User: A tryptophan sits on a loop beside a largely helical surface of my target, human F-BAR domain only protein 1 (FCHO1).

The target sequence: MSYFGEHFWGEKNHGFEVLYHSVKQGPISTKELADFIRERATIEETYSKAMAKLSKLASNGTPMGTFAPLWEVFRVSSDKLALCHLELTRKLQDLIKDVLRYGEEQLKTHKKCKEEVVSTLDAVQVLSGVSQLLPKSRENYLNRCMDQERLRRESTSQKEMDKAETKTKKAAESLRRSVEKYNSARADFEQKMLDSALRFQAMEETHLRHMKALLGSYAHSVEDTHVQIGQVHEEFKQNIENVSVEML

My starting 80-residue minibinder: SPDKITELKNLIRKLEDILNQAREGNPRTLWDALRKVAELEHLILDALEQTGDEDAIFKALDALYQAIRAVSELRDKLNG

Folding the sequences together gives this model.
């Protein structure tokens, strides 16, 4: 007896309720990731523009004499740094498109999930209605059985016995139909509860997988830029050493 | 509400006790258990209808599911 109710229901921390609440947080977290990356791209663009402006101002200065070649090395390095940050801006802008595309697919899945939850709750209403009728049918059948036994013990006419038998048969048929409706409503309820729980689990796994991939892309883009910045710095140091004091 | 959830847990505990006694007993005990199950099922449905909190509704679904399962087991015993 491995019912989904014992596996997914009971305590707040392990039930359907916990999964559904967690699922509802998914689109919120996707939007927050996009907003974060957008702000980071703005930071990188601002840095890039500020560094490019600084390099242009250095170009507009007119250093005289022997310092000019070294100043040019400094200016070129500053330009290359600005370009590194501009490239990161572009990579982050492209990543935002990926986050938003995932968000659109996520919203479609969540719409289907909402419809399924509504359907599951509707199945509770159907089951509740049928369950209210079952005890009445059961009691009526038991009462007709007791009436029939009482009349048998009282040496009753055959006509009275036939009437009691007919009432018992009708009550038995009504009870049987109520049990059939109950079983059908219960089976539908159980199936919809299982389907909803499995959907919630799949949605959470998909969300985590996509968020890990998107954060991984973010981390990789930042790492690549930091490597490029390091290369610009090494080149700058080499170019400083290559300017000879004897070039006077 | 917390009071209704506690009431549901108590009703389910009483139902489990009745079913355990019925599984050990004669056919008359099974019919008495069916009457008690029907009464407890009705009280669980009433508690479910009185809650408007989505979280409380899902807890009541678990209690109702356990009550439904107990009724099904008793029906199966009566049908043989």
């Amino acid at each position: 007896m491995s019912y989904f109710g014992e596996h997914f229901w009971g305590e707040k921390n392990h039930g359907f309720e916990v999964l559904y609440h967690s699922v509802k947080q998914g689109p919120i977290s996707t939007k927050e990731l996009a907003d974060f990356i957008r702000e980071r791209a703005t930071i990188e663009e601002t840095y890039s523009k500020a560094m490019a402006k600084l390099s242009k101002l250095a170009s507009n200065g007119t250093p005289m004499g022997t310092f000019a070649p070294l100043w040019e090395v400094f200016r070129v390095s500053s330009d290359k740094l600005a370009l590194c940050h501009l490239e990161l801006t572009r990579k982050l802008q492209d990543l935002i498109k990926d986050v938003l595309r995932y968000g659109e697919e996520q919203l479609k899945t969540h719409k289907k999930c909402k419809e399924e939850v509504v359907s599951t709750l509707d199945a509770v209403q159907v089951l509740s209605g049928v369950s209210q009728l079952l005890p009445k049918s059961r009691e009526n059948y038991l009462n007709r059985c007791m009436d029939q036994e009482r009349l048998r013990r009282e040496s009753t006419s055959q006509k009275e016995m036939d009437k009691a038998e007919t009432k018992t048969k009708k009550a038995a048929e009504s009870l049987r139909r109520s049990v059939e409706k109950y079983n059908s409503a219960r089976a539908d309820f159980e199936q919809k509860m299982l389907d909803s729980a499995l959907r919630f689990q799949a949605m959470e796994e998909t969300h985590l997988r996509h968020m890990k991939a998107l954060l991984g892309s973010y981390a990789h883009s930042v790492e690549d830029t930091h490597v490029q910045i390091g290369q610009v710095h090494e080149e700058f140091k080499q170019n400083i050493e290559n300017v000879s004091v004897e070039m006077l | 509400s917390p009071d209704k959830i506690t009431e549901l847990k108590n009703l389910i505990r009483k139902l489990e006790d009745i079913l355990n006694q019925a599984r050990e007993g004669n056919p008359r005990t099974l019919w008495d258990a069916l009457r008690k199950v029907a009464e407890l099922e009705h009280l669980i449905l009433d508690a479910l209808e009185q809650t408007g909190d989505e979280d409380a509704i899902f807890k009541a679904l678990d209690a109702l599911y356990q009550a439904i399962r107990a009724v099904s087991e008793l029906r199966d015993k009566l049908n043989g």

Expert: Every structure and outcome here is computed, not measured. The starting design has no reliable placement on FCHO1.

User: Is L34→F/Y65→F an upgrade for binding?

Expert: No, it's predicted to be a sideways move. Phenylalanines on binder helices 2 and 3 leave the placement just as uncertain, so the starting design stays.

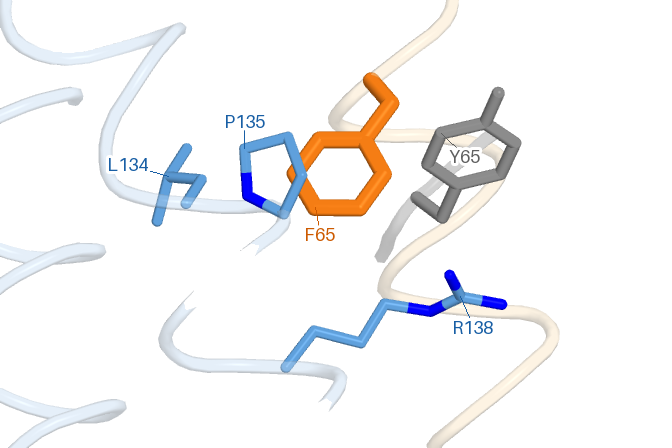
Y65→F near target L134, P135 and R138, with the old binder overlaid on the new pose, old side chain gray, new orange and target residues blue. Here and below, any dashes link polar atoms that lie close in one sampled model; only those that persist from model to model count as bonds in the text.

User: Does A38→E/E41→L hurt or help?

Expert: It helps predicted binding, giving the best design so far. Binder helix 2 now docks, with E38 against target S131 and Q132, and L41 against target S128. Leucine may be easier to bury than glutamate, but neither edit is isolated.

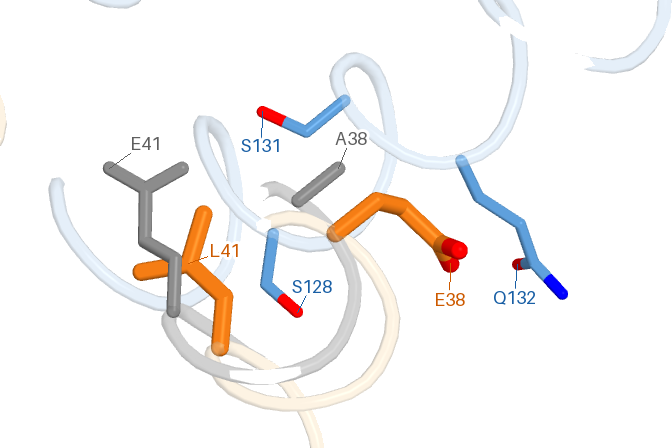
E41→L and A38→E, overlaid on the new pose, with target S128, S131 and Q132.

User: Would adding H42→E/E49→L/Y65→F outcompete that design?

Expert: No, this variant is predicted to lose. Binder H42 and E49 hydrogen-bond to target Q132 and Q125, while Y65 rests on target F189, E190 and M193. With all three replaced, docking becomes uncertain, and no single edit can be blamed.

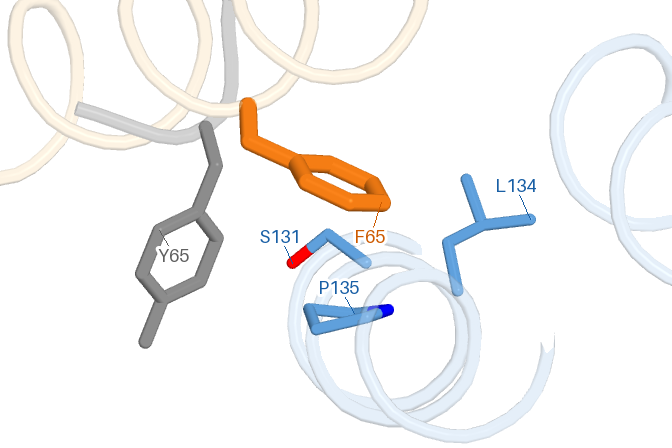
Y65→F, overlaid on the new pose, with target S131, L134 and P135.

User: How does F58→M/S72→E change binding?

Expert: It erodes predicted binding. On binder helix 3, F58 nestles among target F16, Y20, V117 and F200, and S72 grazes target R186 and E190. The variant has no dependable placement, leaving the cause unclear.

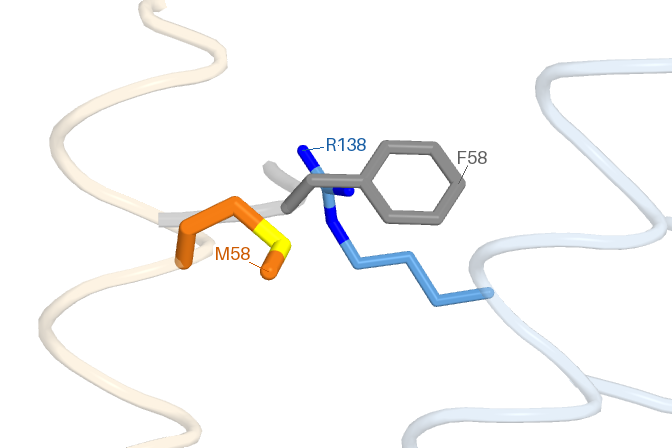
F58→M, overlaid on the new pose, with target R138.

User: Would you expect F58→M/Y65→F to destabilise the complex?

Expert: No, I expect it to be stabilised, and both edits carry forward. Binder M58 keeps target F16, Y20 and V117 but loses F200, while binder F65 keeps tyrosine's partners. Flexible methionine and a ring without a hydroxyl may suit these largely nonpolar patches, though their effects can't be separated.

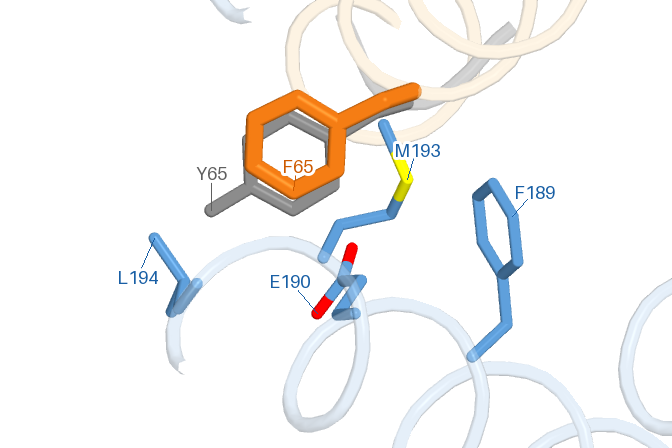
Y65→F with target F189, E190, M193 and L194.

User: Is M58→W/F65→Y an upgrade over the best design so far?

Expert: No, it's a large predicted downgrade. The edits add bulk at both nonpolar patches, and the binder no longer settles convincingly. Either or both could be responsible.

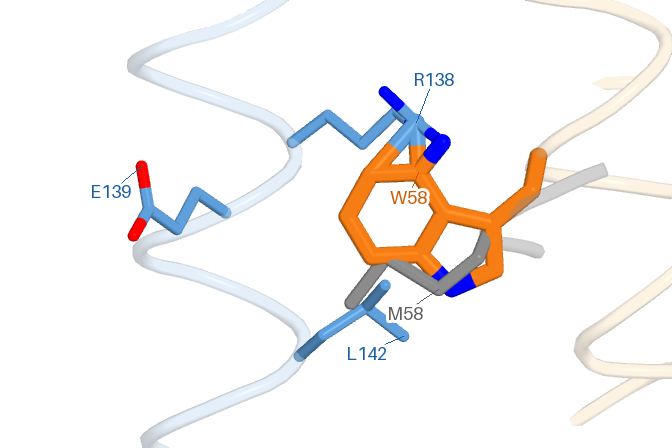
M58→W, overlaid on the new pose, with target R138, E139 and L142.

User: Does L45→I/M58→W hurt or help?

Expert: Neither, by prediction, so neither edit is kept. Binder I45 trades target Q125 for L127, and W58 adds target S196 and F200 to methionine's contacts, so tryptophan can fit. The binder shifts, gaining a salt bridge to target R138 but losing hydrogen bonds to Q132 and Y20, perhaps an even exchange.

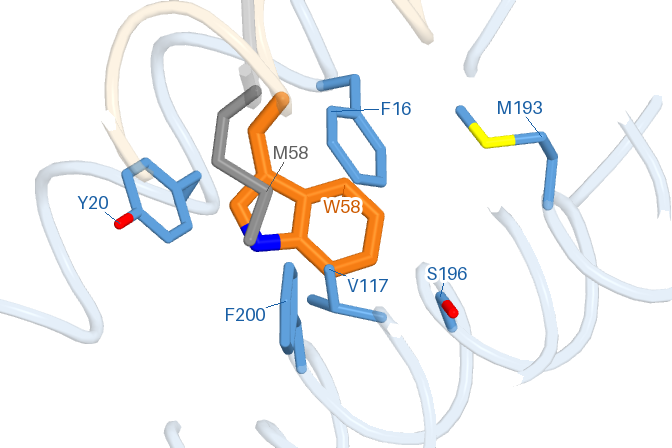
M58→W with target F16, Y20, V117, S196 and F200.

User: Would R28→E/E38→A/L41→M/L45→I outcompete the best design so far?

Expert: Plausibly not; they're predicted to be evenly matched, so nothing carries forward. Binder position 28 has no lasting contact either way. In a shifted pose, A38 leaves target P135 and skims S131, M41 reaches target L127, and I45 holds target V124 and S128 but loses Q125.

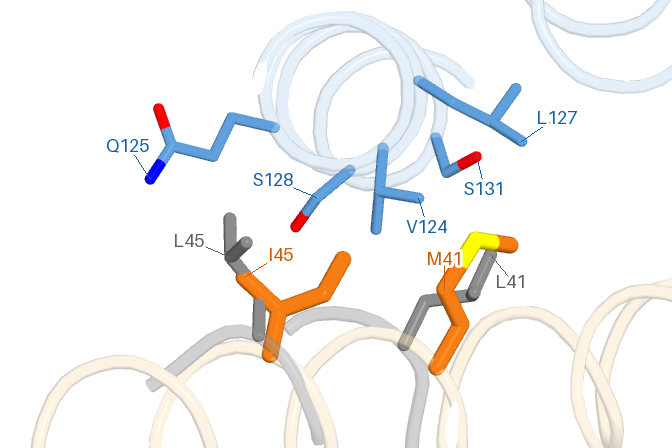
L45→I and L41→M with target V124, Q125, L127 and S128.

User: How does W31→D/L41→M/H42→E change binding?

Expert: It leaves predicted binding as is, and the edits are set aside. Binder D31 loses tryptophan's contact with target R138, M41 finds no stable partner, and E42 only brushes target S131, without histidine's hydrogen bond to Q132. The pose shifts and binder D46 bonds to target Q132 instead, possibly compensating.

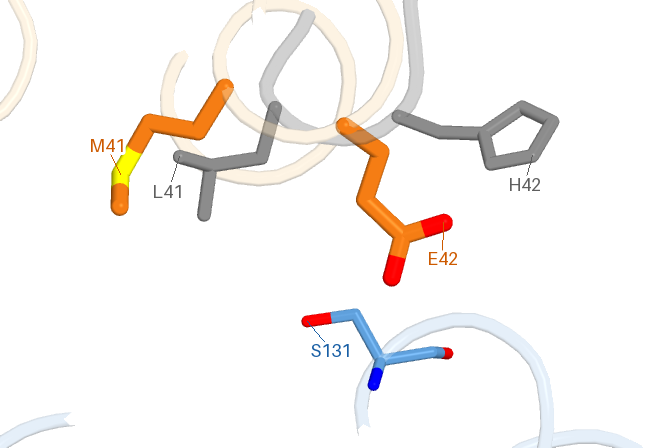
H42→E and L41→M, overlaid on the new pose, with target S131.

User: Would you expect L48→A to destabilise the complex?

Expert: Yes, the predicted loss is large. Binder L48, on helix 2, leans on target L121, and with alanine no clear docking remains. This design may depend on that hydrophobic contact.

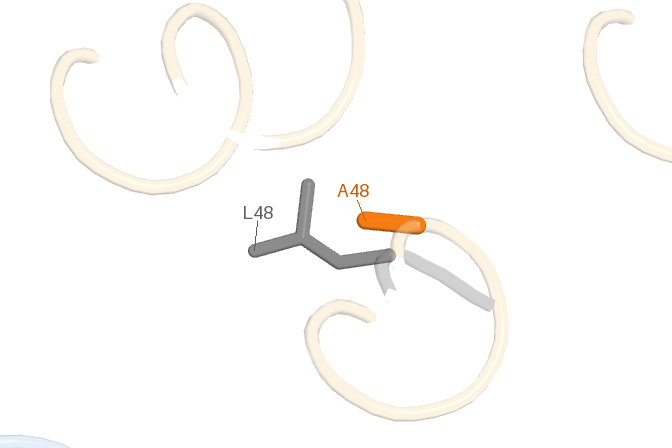
L48→A, overlaid on the new pose, with no target residue near enough to draw.

User: Is E38→A/L41→M/H42→E/L48→A/E49→L an upgrade?

Expert: Yes, a large predicted upgrade, and all five edits carry forward. Binder A38 fits against target S131 and Q132, M41 lies on target L127 and S128 where leucine made only glancing contact, and E42 keeps the hydrogen bond to target Q132. Binder A48 lets go of target L121, which binder L49 only grazes. Elsewhere, binder R35 gains target P135, and binder D62 no longer crowds the like-charged target E17.

Closer packing and less repulsion may contribute, but the contacts don't explain why L48→A, damaging alone, is tolerated here.

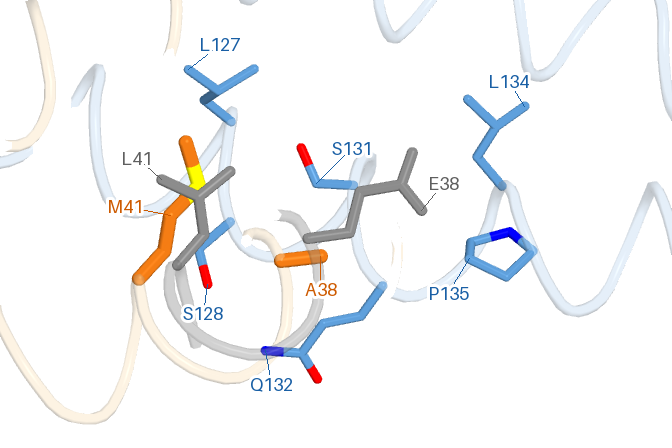
L41→M and E38→A with target L127, S128, S131 and Q132.

User: Does L34→F/S72→E hurt or help?

Expert: It hurts predicted binding badly. Binder L34 has no persistent target contact, and S72 only skims target R186 and E190, yet the variant loses its defined placement. Those contacts don't explain the drop.

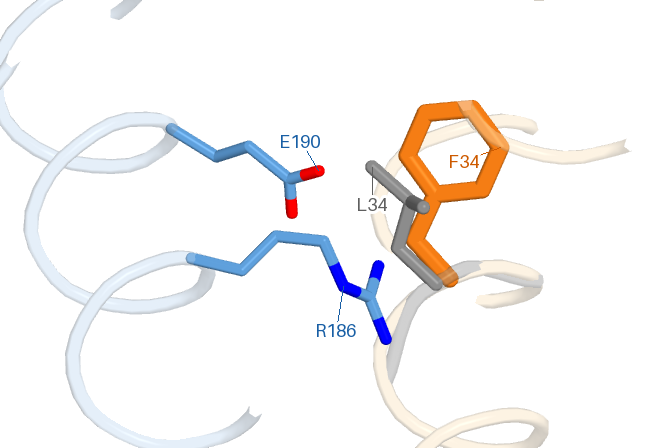
L34→F, overlaid on the new pose, with target R186 and E190.

User: Would L45→I/S72→E outcompete the best design so far?

Expert: No, it's predicted to lose. Binder E72 gains a salt bridge to target R186 and a hydrogen bond to Y182, while I45 swaps target Q125 for L121. However, binder R35, E42 and F65 lose their links to target P135, Q132 and W9 respectively, which may outweigh the gains.

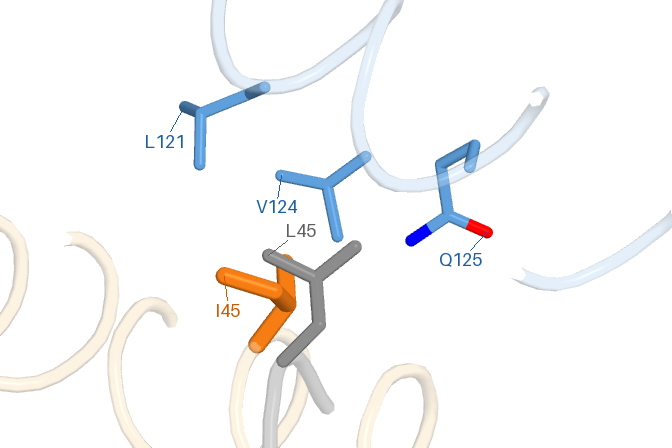
L45→I with target L121, V124 and Q125.

User: How does A38→Y/R75→F change binding?

Expert: It erodes predicted binding. Binder Y38 reaches target P135 and Y182, while position 75 trades light contact with target Y182 and N183 for L134. Binder M41 comes off target L127 and S128, perhaps because the added rings disturb helix 2's fit.

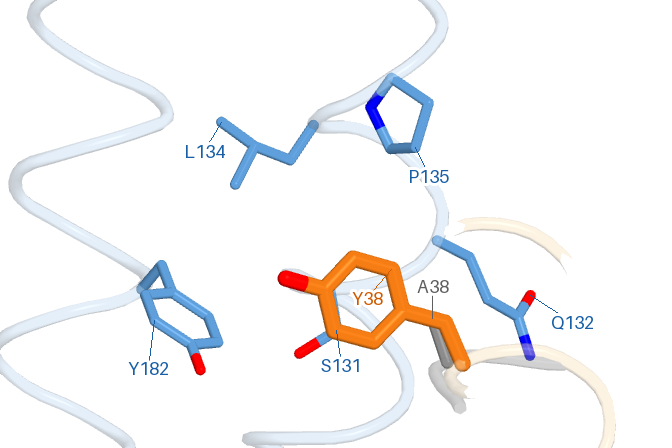
A38→Y with target S131, Q132, P135 and Y182.

User: Which design is best overall, and what does this target want?

Expert: The best carries E41→M/H42→E/L48→A/E49→L/F58→M/Y65→F, with position 38 back to alanine. It is predicted to bind far better than the start, with moderate confidence in its interface.

Its sequence: SPDKITELKNLIRKLEDILNQAREGNPRTLWDALRKVAELMELILDAALQTGDEDAIMKALDALFQAIRAVSELRDKLNG

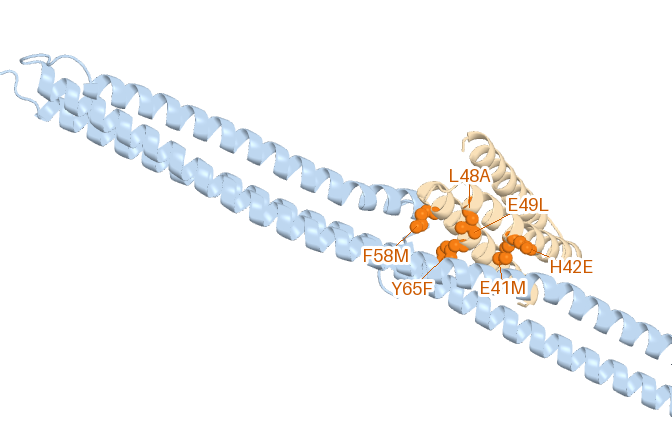
The whole final complex, target pale blue and binder pale orange, with side chains that differ from the start as orange spheres.

The predictions favor a hydrophobic stripe on binder helix 3: M58 against target F16, Y20 and V117, F65 against target W9, F189 and M193, and the binder's aliphatic I57, L61, L64 and I68 along target L121, V124 and L127.

On helix 2, they favor small A38 beside target S131, nonpolar M41 and L45 over target L127 and V124, and a hydrogen-bonding residue at 42 for target Q132. At the rim, the binder's acidic E54 and D55 pair with target K114 and K24.

They disfavor the combinations with aromatic rings at binder 34, or at 38 and 75, and every variant with glutamate at 72. Most edits come in groups, so these preferences depend on context: alanine at 48 fares poorly alone yet belongs to the best design, where its neighbours change too.